Biochemist: The target is a thioredoxin domain-containing protein from Candidatus Muproteobacteria, possibly just one domain of it: MAIITRNTVLAAAALAALAGGYFLSRLLLAPPTPAPPVAPAELALPDLEGETHRIADWRGKVVLVNFWATWCGPCREEIPMLMALQKRFASRGLQVLGLAVDSKENVLAFRDKLGINYPLLIGGDGVLKIMAHYGNSMGSLPYTVILGPDGEASRRHLGALTRKQAENLIKPQLLRLSSP

The starting design is a 69-residue minibinder: RRLIIIKMLKQQQQQQMQKMNRLEQQKQRIQKKPNPSPRDVRRARRLVRQIMQYYQKYEQLEKQIKKLR

Co-folded model of the target and the binder:
Amino acid sequence: MAIITRNTVLAAAALAALAGGYFLSRLLLAPPTPAPPVAPAELALPDLEGETHRIADWRGKVVLVNFWATWCGPCREEIPMLMALQKRFASRGLQVLGLAVDSKENVLAFRDKLGINYPLLIGGDGVLKIMAHYGNSMGSLPYTVILGPDGEASRRHLGALTRKQAENLIKPQLLRLSSP
Amino acid sequence: RRLIIIKMLKQQQQQQMQKMNRLEQQKQRIQKKPNPSPRDVRRARRLVRQIMQYYQKYEQLEKQIKKLR
């Protein structure tokens, strides 16, 4: 038995409009969700010298995890800015990490050509798994994740970053480090 | 002799770049979908790996060309 009155129709339309507005605003303004467990920060990846590292090894710092590849044009274009951020904010607790969906040989050559000043970790499938953990299941590049000192992901950014965008992502977490 | 080899290597490089461009277009179409299926996710990740492999071959060919110059 379905009873449809004018008030019932108006209430349903109002709820639909509120729900649509709410979900649209959450899609446009909300960070990627949900943040999965911290397990990928414990995944070991080799660096260019063959030493294994985990993202968790940098706990206590604000970590800018940059997912990139040498074959990715926008990724290459943002690297000089990331190098400048590393130099400028390292004493304030910033650590940039580059996680490459690439071969060791290509990344090594590119590091030497540019003089990249932050750690580079290598892995095809391993890096893609970490990207998926942080909400990038498709493997889109470039992709940036900001981890707070506790290792929790605070911000995620799909696509190339400008200097202003990158500073806006890291500064709130850097302020947390300076707070009593 | 060297010139002929360089021309052959450059043609192979162009073939790798063309394959990469086609794969990049396919990847972007999938990555723009609002509700990707599990199959879409697997395909997008496979395309990333394929692009990486073709680019690695492209760079190996570039190194060979530079040695011949």

Where do they meet?

Structural biologist: Mostly at the target's loops, around Trp71 and Met138. The binder's Ile30, Gln31, Pro36, Val41 and Ala44 gather around Met138, while its second helix lays Val48, Ile51, Met52 and Tyr55 against Trp71. Binder Arg49 forms a salt bridge with target Asp125. All structures and binding changes here are computed, and none is confirmed by measurement. Each binder mutant is made from, and compared with, the best design so far, the incumbent.

Biochemist: Does Arg45Ile leave predicted binding unchanged?

Structural biologist: No, it goes down. Arg45, in the second helix, only grazes target Leu128, Ser137 and Met138. The mutant has no reliable pose, and those faint contacts don't explain the loss.

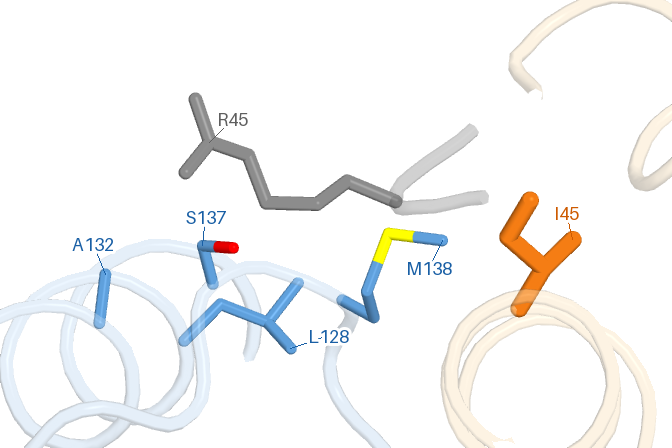
Arg45Ile overlaid on the incumbent's pose near target Leu128, Ser137 and Met138, with the old side chain gray, the new one orange and target residues blue. Here and below, any dashes link polar atoms that lie close in one sampled model; only those that persist from model to model count as bonds in the text.

Biochemist: Describe the change in predicted affinity from Pro36Ile.

Structural biologist: It falls sharply. Pro36, in the loop between the helices, rests against target Met138, and the mutant cannot be placed with confidence. Isoleucine is also hydrophobic, so what goes missing may be proline's hold on the loop's shape.

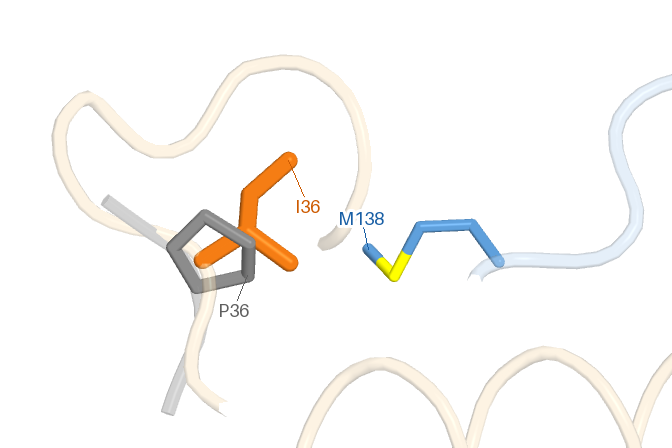
Pro36Ile overlaid on the incumbent's pose beside target Met138.

Biochemist: Does Lys27His weaken the modelled interaction?

Structural biologist: No, it tightens, and this mutant becomes the incumbent. Lys27, in the first helix, has no lasting target contact. Histidine hydrogen-bonds to the backbone of target Met138 and packs against Ser140, contacts that binder Gln31 gives up along with its packing on Met138. Binder Arg45 also settles against target Ser137. A compact ring may anchor this loop better than a flexible lysine.

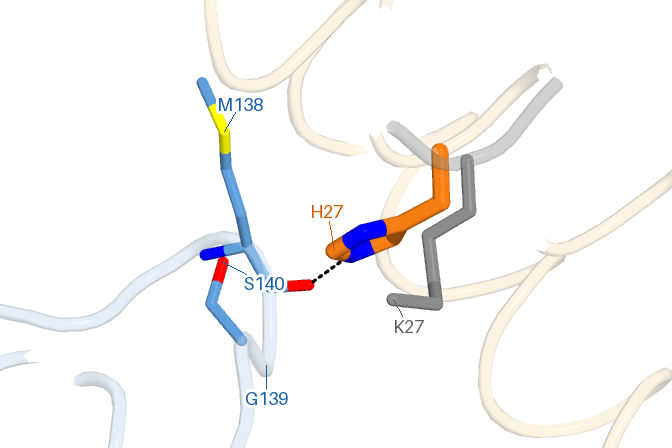
Lys27His with target Met138, Gly139 and Ser140.

Biochemist: Is predicted binding unchanged by Met52Leu?

Structural biologist: No, it drops steeply. Met52 reaches from the second helix to target Val101 and Asp102, and with leucine no convincing pose emerges. The spot probably needs methionine's longer, unbranched chain.

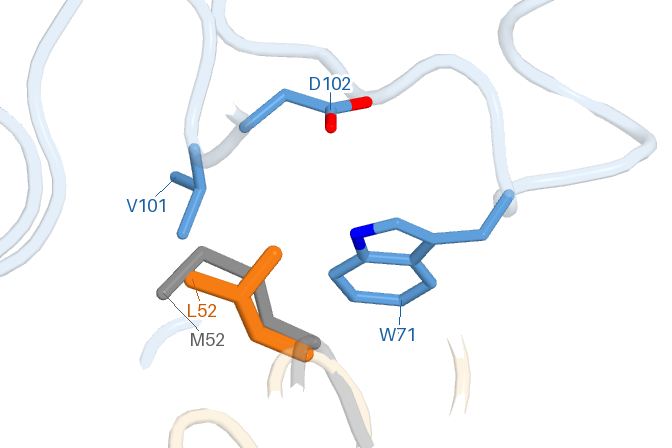
Met52Leu with target Trp71, Val101 and Asp102.

Biochemist: How does predicted affinity respond to Gln56Asp?

Structural biologist: It rises, giving a new incumbent. Gln56, further along that helix, merely brushes target Ser103 and Asn106. Aspartate hydrogen-bonds to Asn106, which apparently outweighs sitting near the like charge of target Asp102.

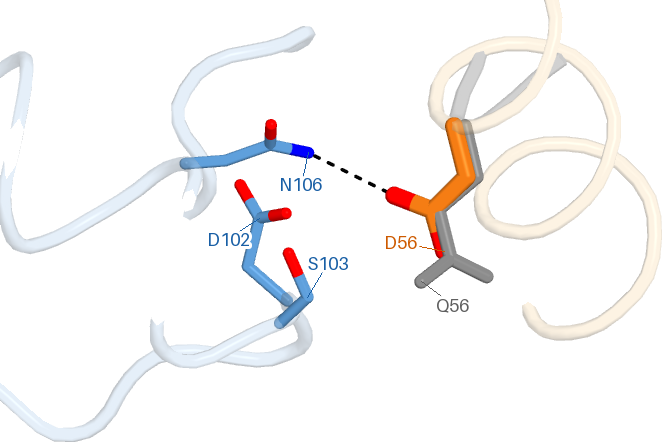
Gln56Asp with target Asp102, Ser103 and Asn106.

Biochemist: Does Val41Ala/Tyr55Asn weaken the interaction?

Structural biologist: No, it is predicted to tighten, and both mutations are kept. Both second-helix side chains shrink: position 41 keeps target Ser137 but leaves Met138, and position 55 keeps Trp71 but leaves Asn106. Binder Glu59 now meets Asn106, and binder Arg45 trades its contacts with target Leu128 for a hydrogen bond to the Ser137 backbone. Less bulk may let the helix seat better, but neither mutation can be credited alone.

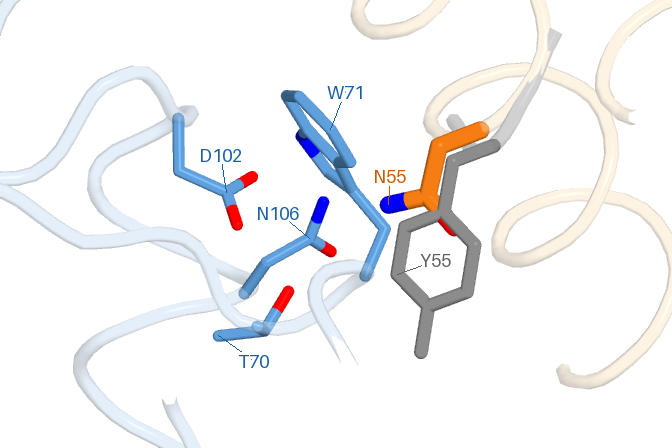
Tyr55Asn with target Thr70, Trp71, Asp102 and Asn106.

Biochemist: Does Glu24Gln leave binding unchanged?

Structural biologist: Yes, essentially unchanged in the prediction, so the incumbent stays. Both side chains only skim target Trp71 from the first helix, and the charge seems dispensable.

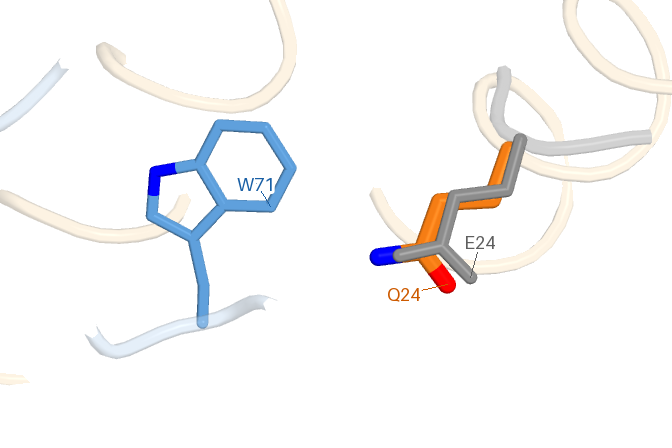
Glu24Gln beside target Trp71.

Biochemist: Describe what Gln25Arg does to predicted affinity.

Structural biologist: It holds steady, and the mutation is not kept. Neither residue at this first-helix position engages the target consistently, so the added charge has no evident partner.

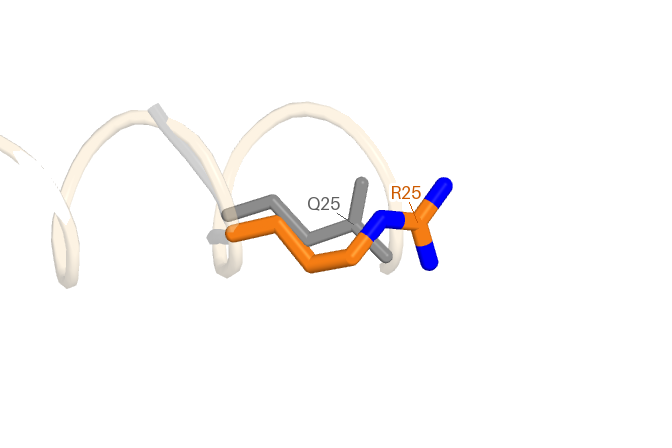
Gln25Arg, with no target residue close enough to draw.

Biochemist: Does Gln11Arg weaken the modelled interaction?

Structural biologist: No, it is essentially unaffected, and the incumbent stands. This position, early in the first helix, makes no stable target contact as glutamine or arginine.

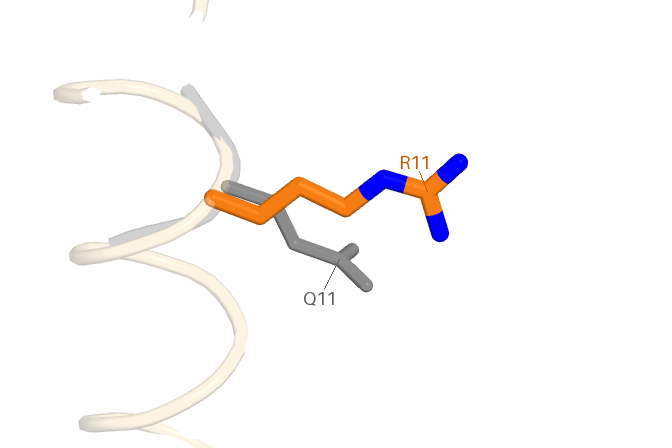
Gln11Arg, with no target residue within drawing range.

Biochemist: Does Ala44Arg/Val48Gln leave predicted binding as it is?

Structural biologist: No, it goes far down, and no dependable pose remains. In the second helix, Ala44 lies against target Met138, and Val48 against Trp71 and Gly139. A bulky, charged arginine could crowd the first spot, and a polar glutamine could suit the second poorly. Either or both may be responsible.

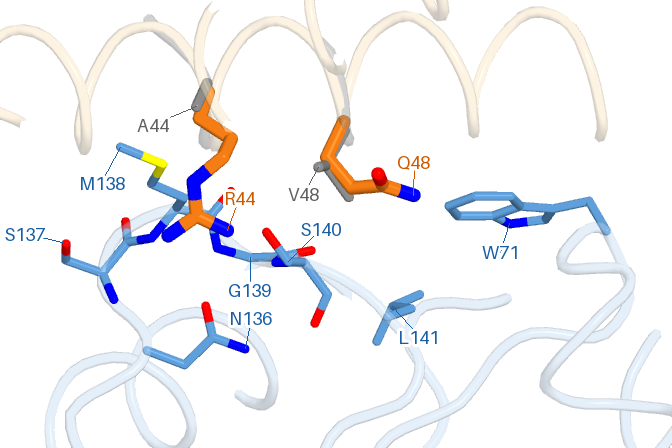
Ala44Arg/Val48Gln overlaid on the incumbent's pose near target Trp71, Met138 and Gly139.

Biochemist: What happens to predicted affinity with Glu24Leu/Val48Ala?

Structural biologist: It falls sharply, again without a trustworthy pose. Alanine would remove much of Val48's packing against target Trp71 and Gly139, while leucine replaces a polar residue at the fringe of Trp71. The two effects cannot be separated.

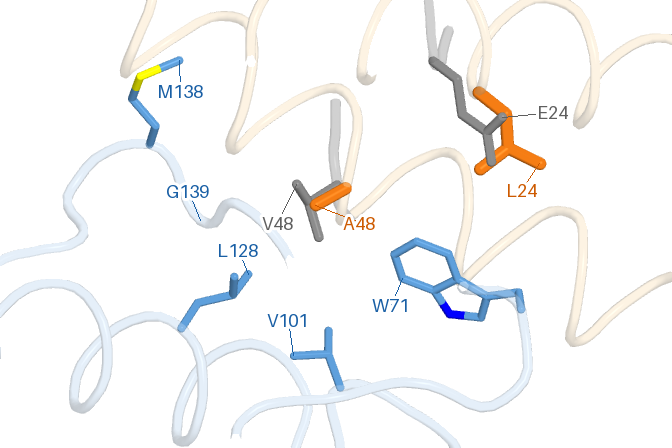
Glu24Leu/Val48Ala with target Trp71, Met138 and Gly139.

Biochemist: Does Ala41Leu weaken the interaction?

Structural biologist: Yes, it is predicted to. Alanine touches only target Ser137. Leucine adds Met138, and binder Gln31 regains its packing there too. Extra contact brings no benefit, perhaps because a larger side chain disturbs how the helix sits on this loop.

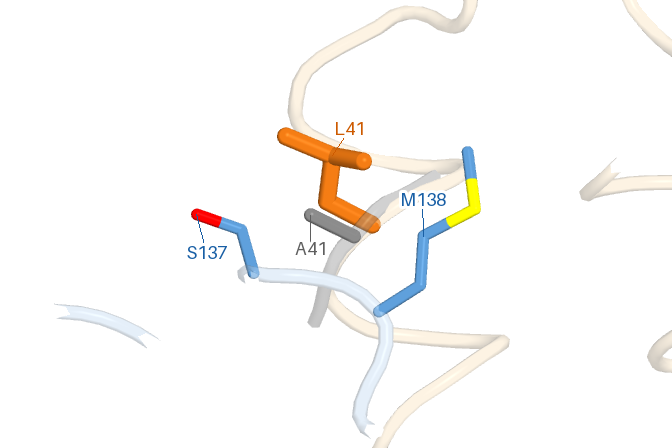
Ala41Leu with target Ser137 and Met138.

Biochemist: On the present incumbent, does Arg45Ile leave predicted binding unchanged?

Structural biologist: Yes, about unchanged, so arginine stays. Isoleucine loses the backbone hydrogen bond and packing at target Ser137, keeps Met138 and gains Leu128, while binder Met52 picks up target Trp71. Hydrophobic packing seems to compensate. The same mutation hurts the starting design, so its effect depends on the surrounding residues.

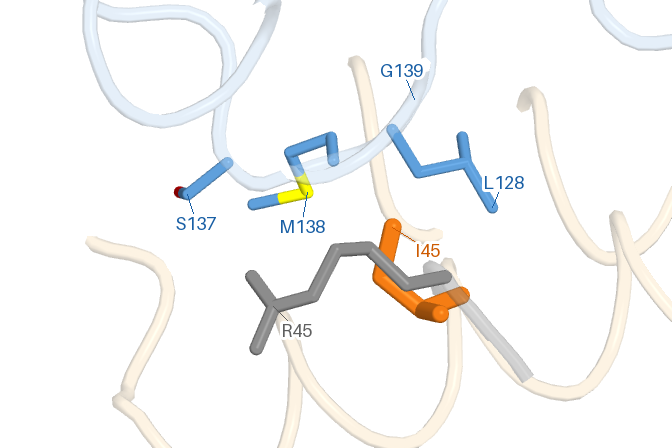
Arg45Ile with target Leu128, Ser137 and Met138.

Biochemist: Describe the change in predicted affinity from Gln31Tyr.

Structural biologist: It falls. Gln31, in the first helix, hydrogen-bonds to target Ser140, whereas tyrosine leans on target Leu158 instead. The new packing apparently does not repay the lost bond.

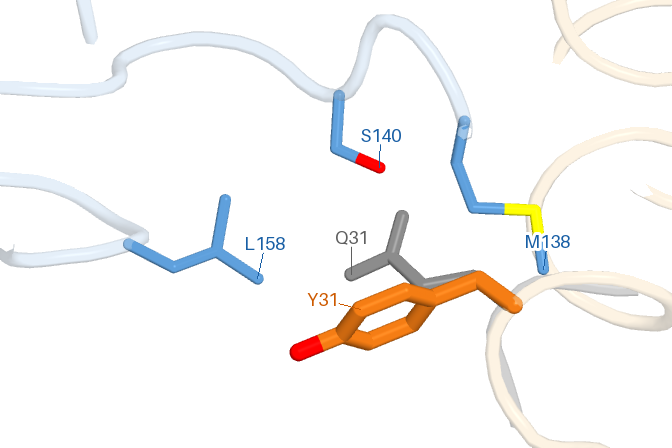
Gln31Tyr with target Met138, Ser140 and Leu158.

Biochemist: Does Arg45Ile/Lys63Arg weaken the modelled interaction?

Structural biologist: No, it is essentially unaffected, and neither mutation is kept. Ile45 again trades target Ser137 for Leu128, and binder Met52 again gains Trp71. Late in the second helix, Lys63 forms a salt bridge with target Glu105, whereas arginine just brushes Asn106. Since Arg45Ile alone is neutral here, that bridge seems to contribute little.

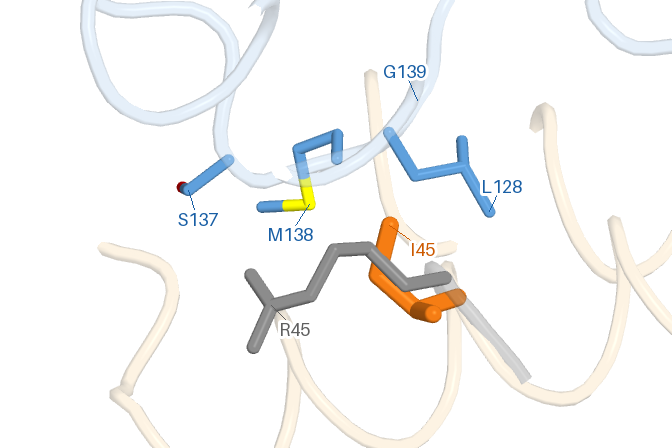
Arg45Ile with target Leu128, Ser137, Met138 and Gly139.

Biochemist: Is predicted binding unchanged by Ile51Val?

Structural biologist: No, it drops a long way. Both residues pack against target Trp71, but with valine, binder Arg45 loses its packing on target Ser137, and binder Glu59 on Asn106. Removing one carbon may shift the whole second helix, though the contacts only partly explain so large a loss.

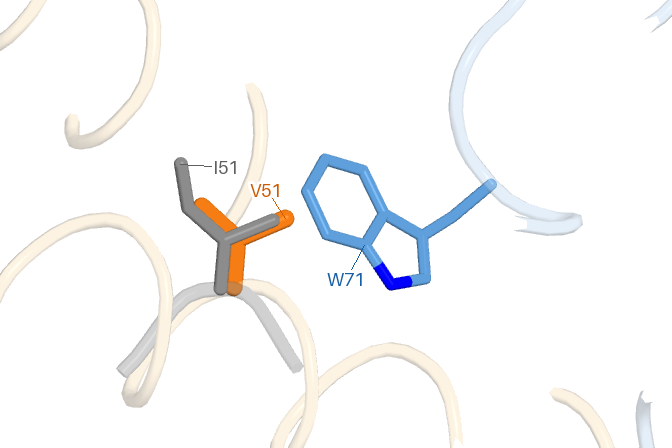
Ile51Val beside target Trp71.

Biochemist: How does predicted affinity respond to Arg45Phe/Val48Leu?

Structural biologist: It falls steeply. Phenylalanine leaves target Ser137 and Met138 for Leu128, Met131, Ala132 and Gly139, while leucine keeps Trp71 and Gly139 and adds Leu128. Binder His27 switches its backbone hydrogen bond from target Met138 to Gly139, binder Gln31 takes over its former contacts, and binder Ala41 loses Ser137. The added bulk seems to displace the binder, though neither mutation can be singled out.

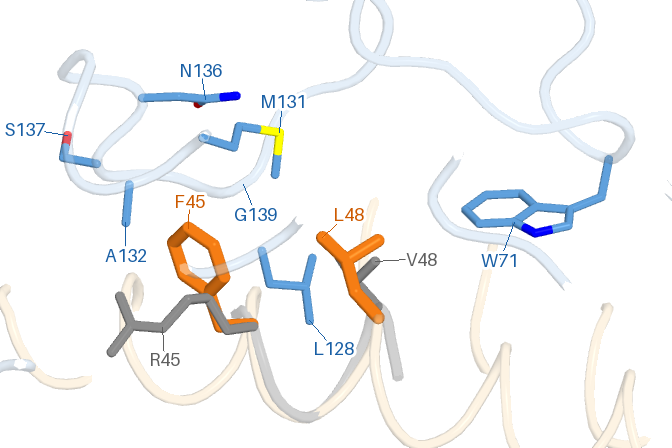
Arg45Phe/Val48Leu with target Trp71, Leu128, Met131, Ala132 and Gly139.

Biochemist: Does Glu24Val weaken the interaction?

Structural biologist: Yes, greatly, in the prediction. Only a glancing touch on target Trp71 disappears, which doesn't explain it. Since glutamine is tolerated, valine's beta-branching, which suits helices poorly, or its lack of polarity may matter. This also means the Glu24Leu/Val48Ala loss need not come from position 48.

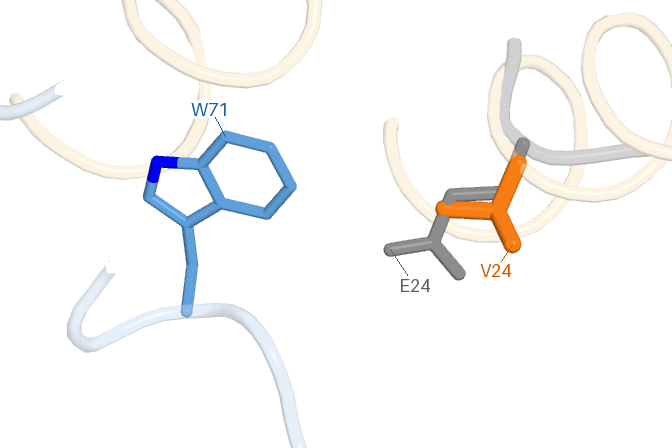
Glu24Val beside target Trp71.

Biochemist: Which design is best overall?

Structural biologist: The one carrying Lys27His/Val41Ala/Tyr55Asn/Gln56Asp, with a confidently modelled interface and far better predicted binding than the start: RRLIIIKMLKQQQQQQMQKMNRLEQQHQRIQKKPNPSPRDARRARRLVRQIMQYNDKYEQLEKQIKKLR

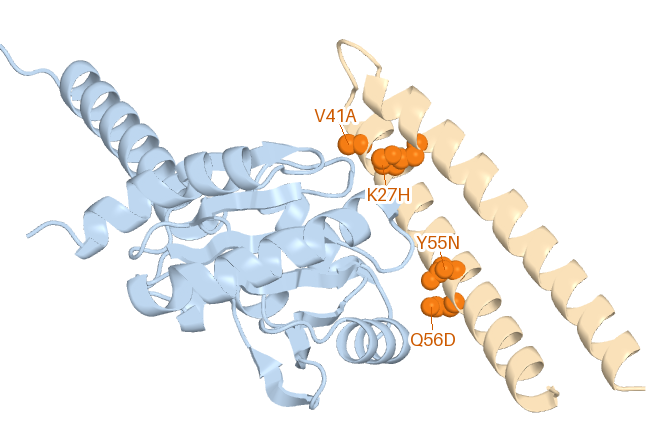
The final complex, with the target pale blue, the binder pale orange and the side chains that differ from the start as orange spheres.

Biochemist: What does this target want from a binder?

Structural biologist: The predictions favor a close fit around two features. At the target's Ser137–Ser140 loop, they favor hydrogen bonds from the binder's His27 and Gln31, Pro36 and Ile30 against Met138, and small residues at 41 and probably 44. Position 45 accepts arginine or, in the improved design, isoleucine.

Around target Trp71 and Val101, they favor hydrophobic side chains of just the right shape: binder Ile51, Met52 and probably Val48, which is only ever changed alongside another residue. Binder Asn55 suffices beside Trp71. At the rim, they favor binder Asp56 bonding to target Asn106. Binder Arg49 keeps its salt bridge to target Asp125, though its importance is untested.

They disfavor shortening Ile51, branching at 52, replacing Pro36 with isoleucine, adding bulk at 31 or 41, and putting valine at 24, where a long polar residue serves. Positive charge at 11 or 25, away from the target, brings no predicted gain.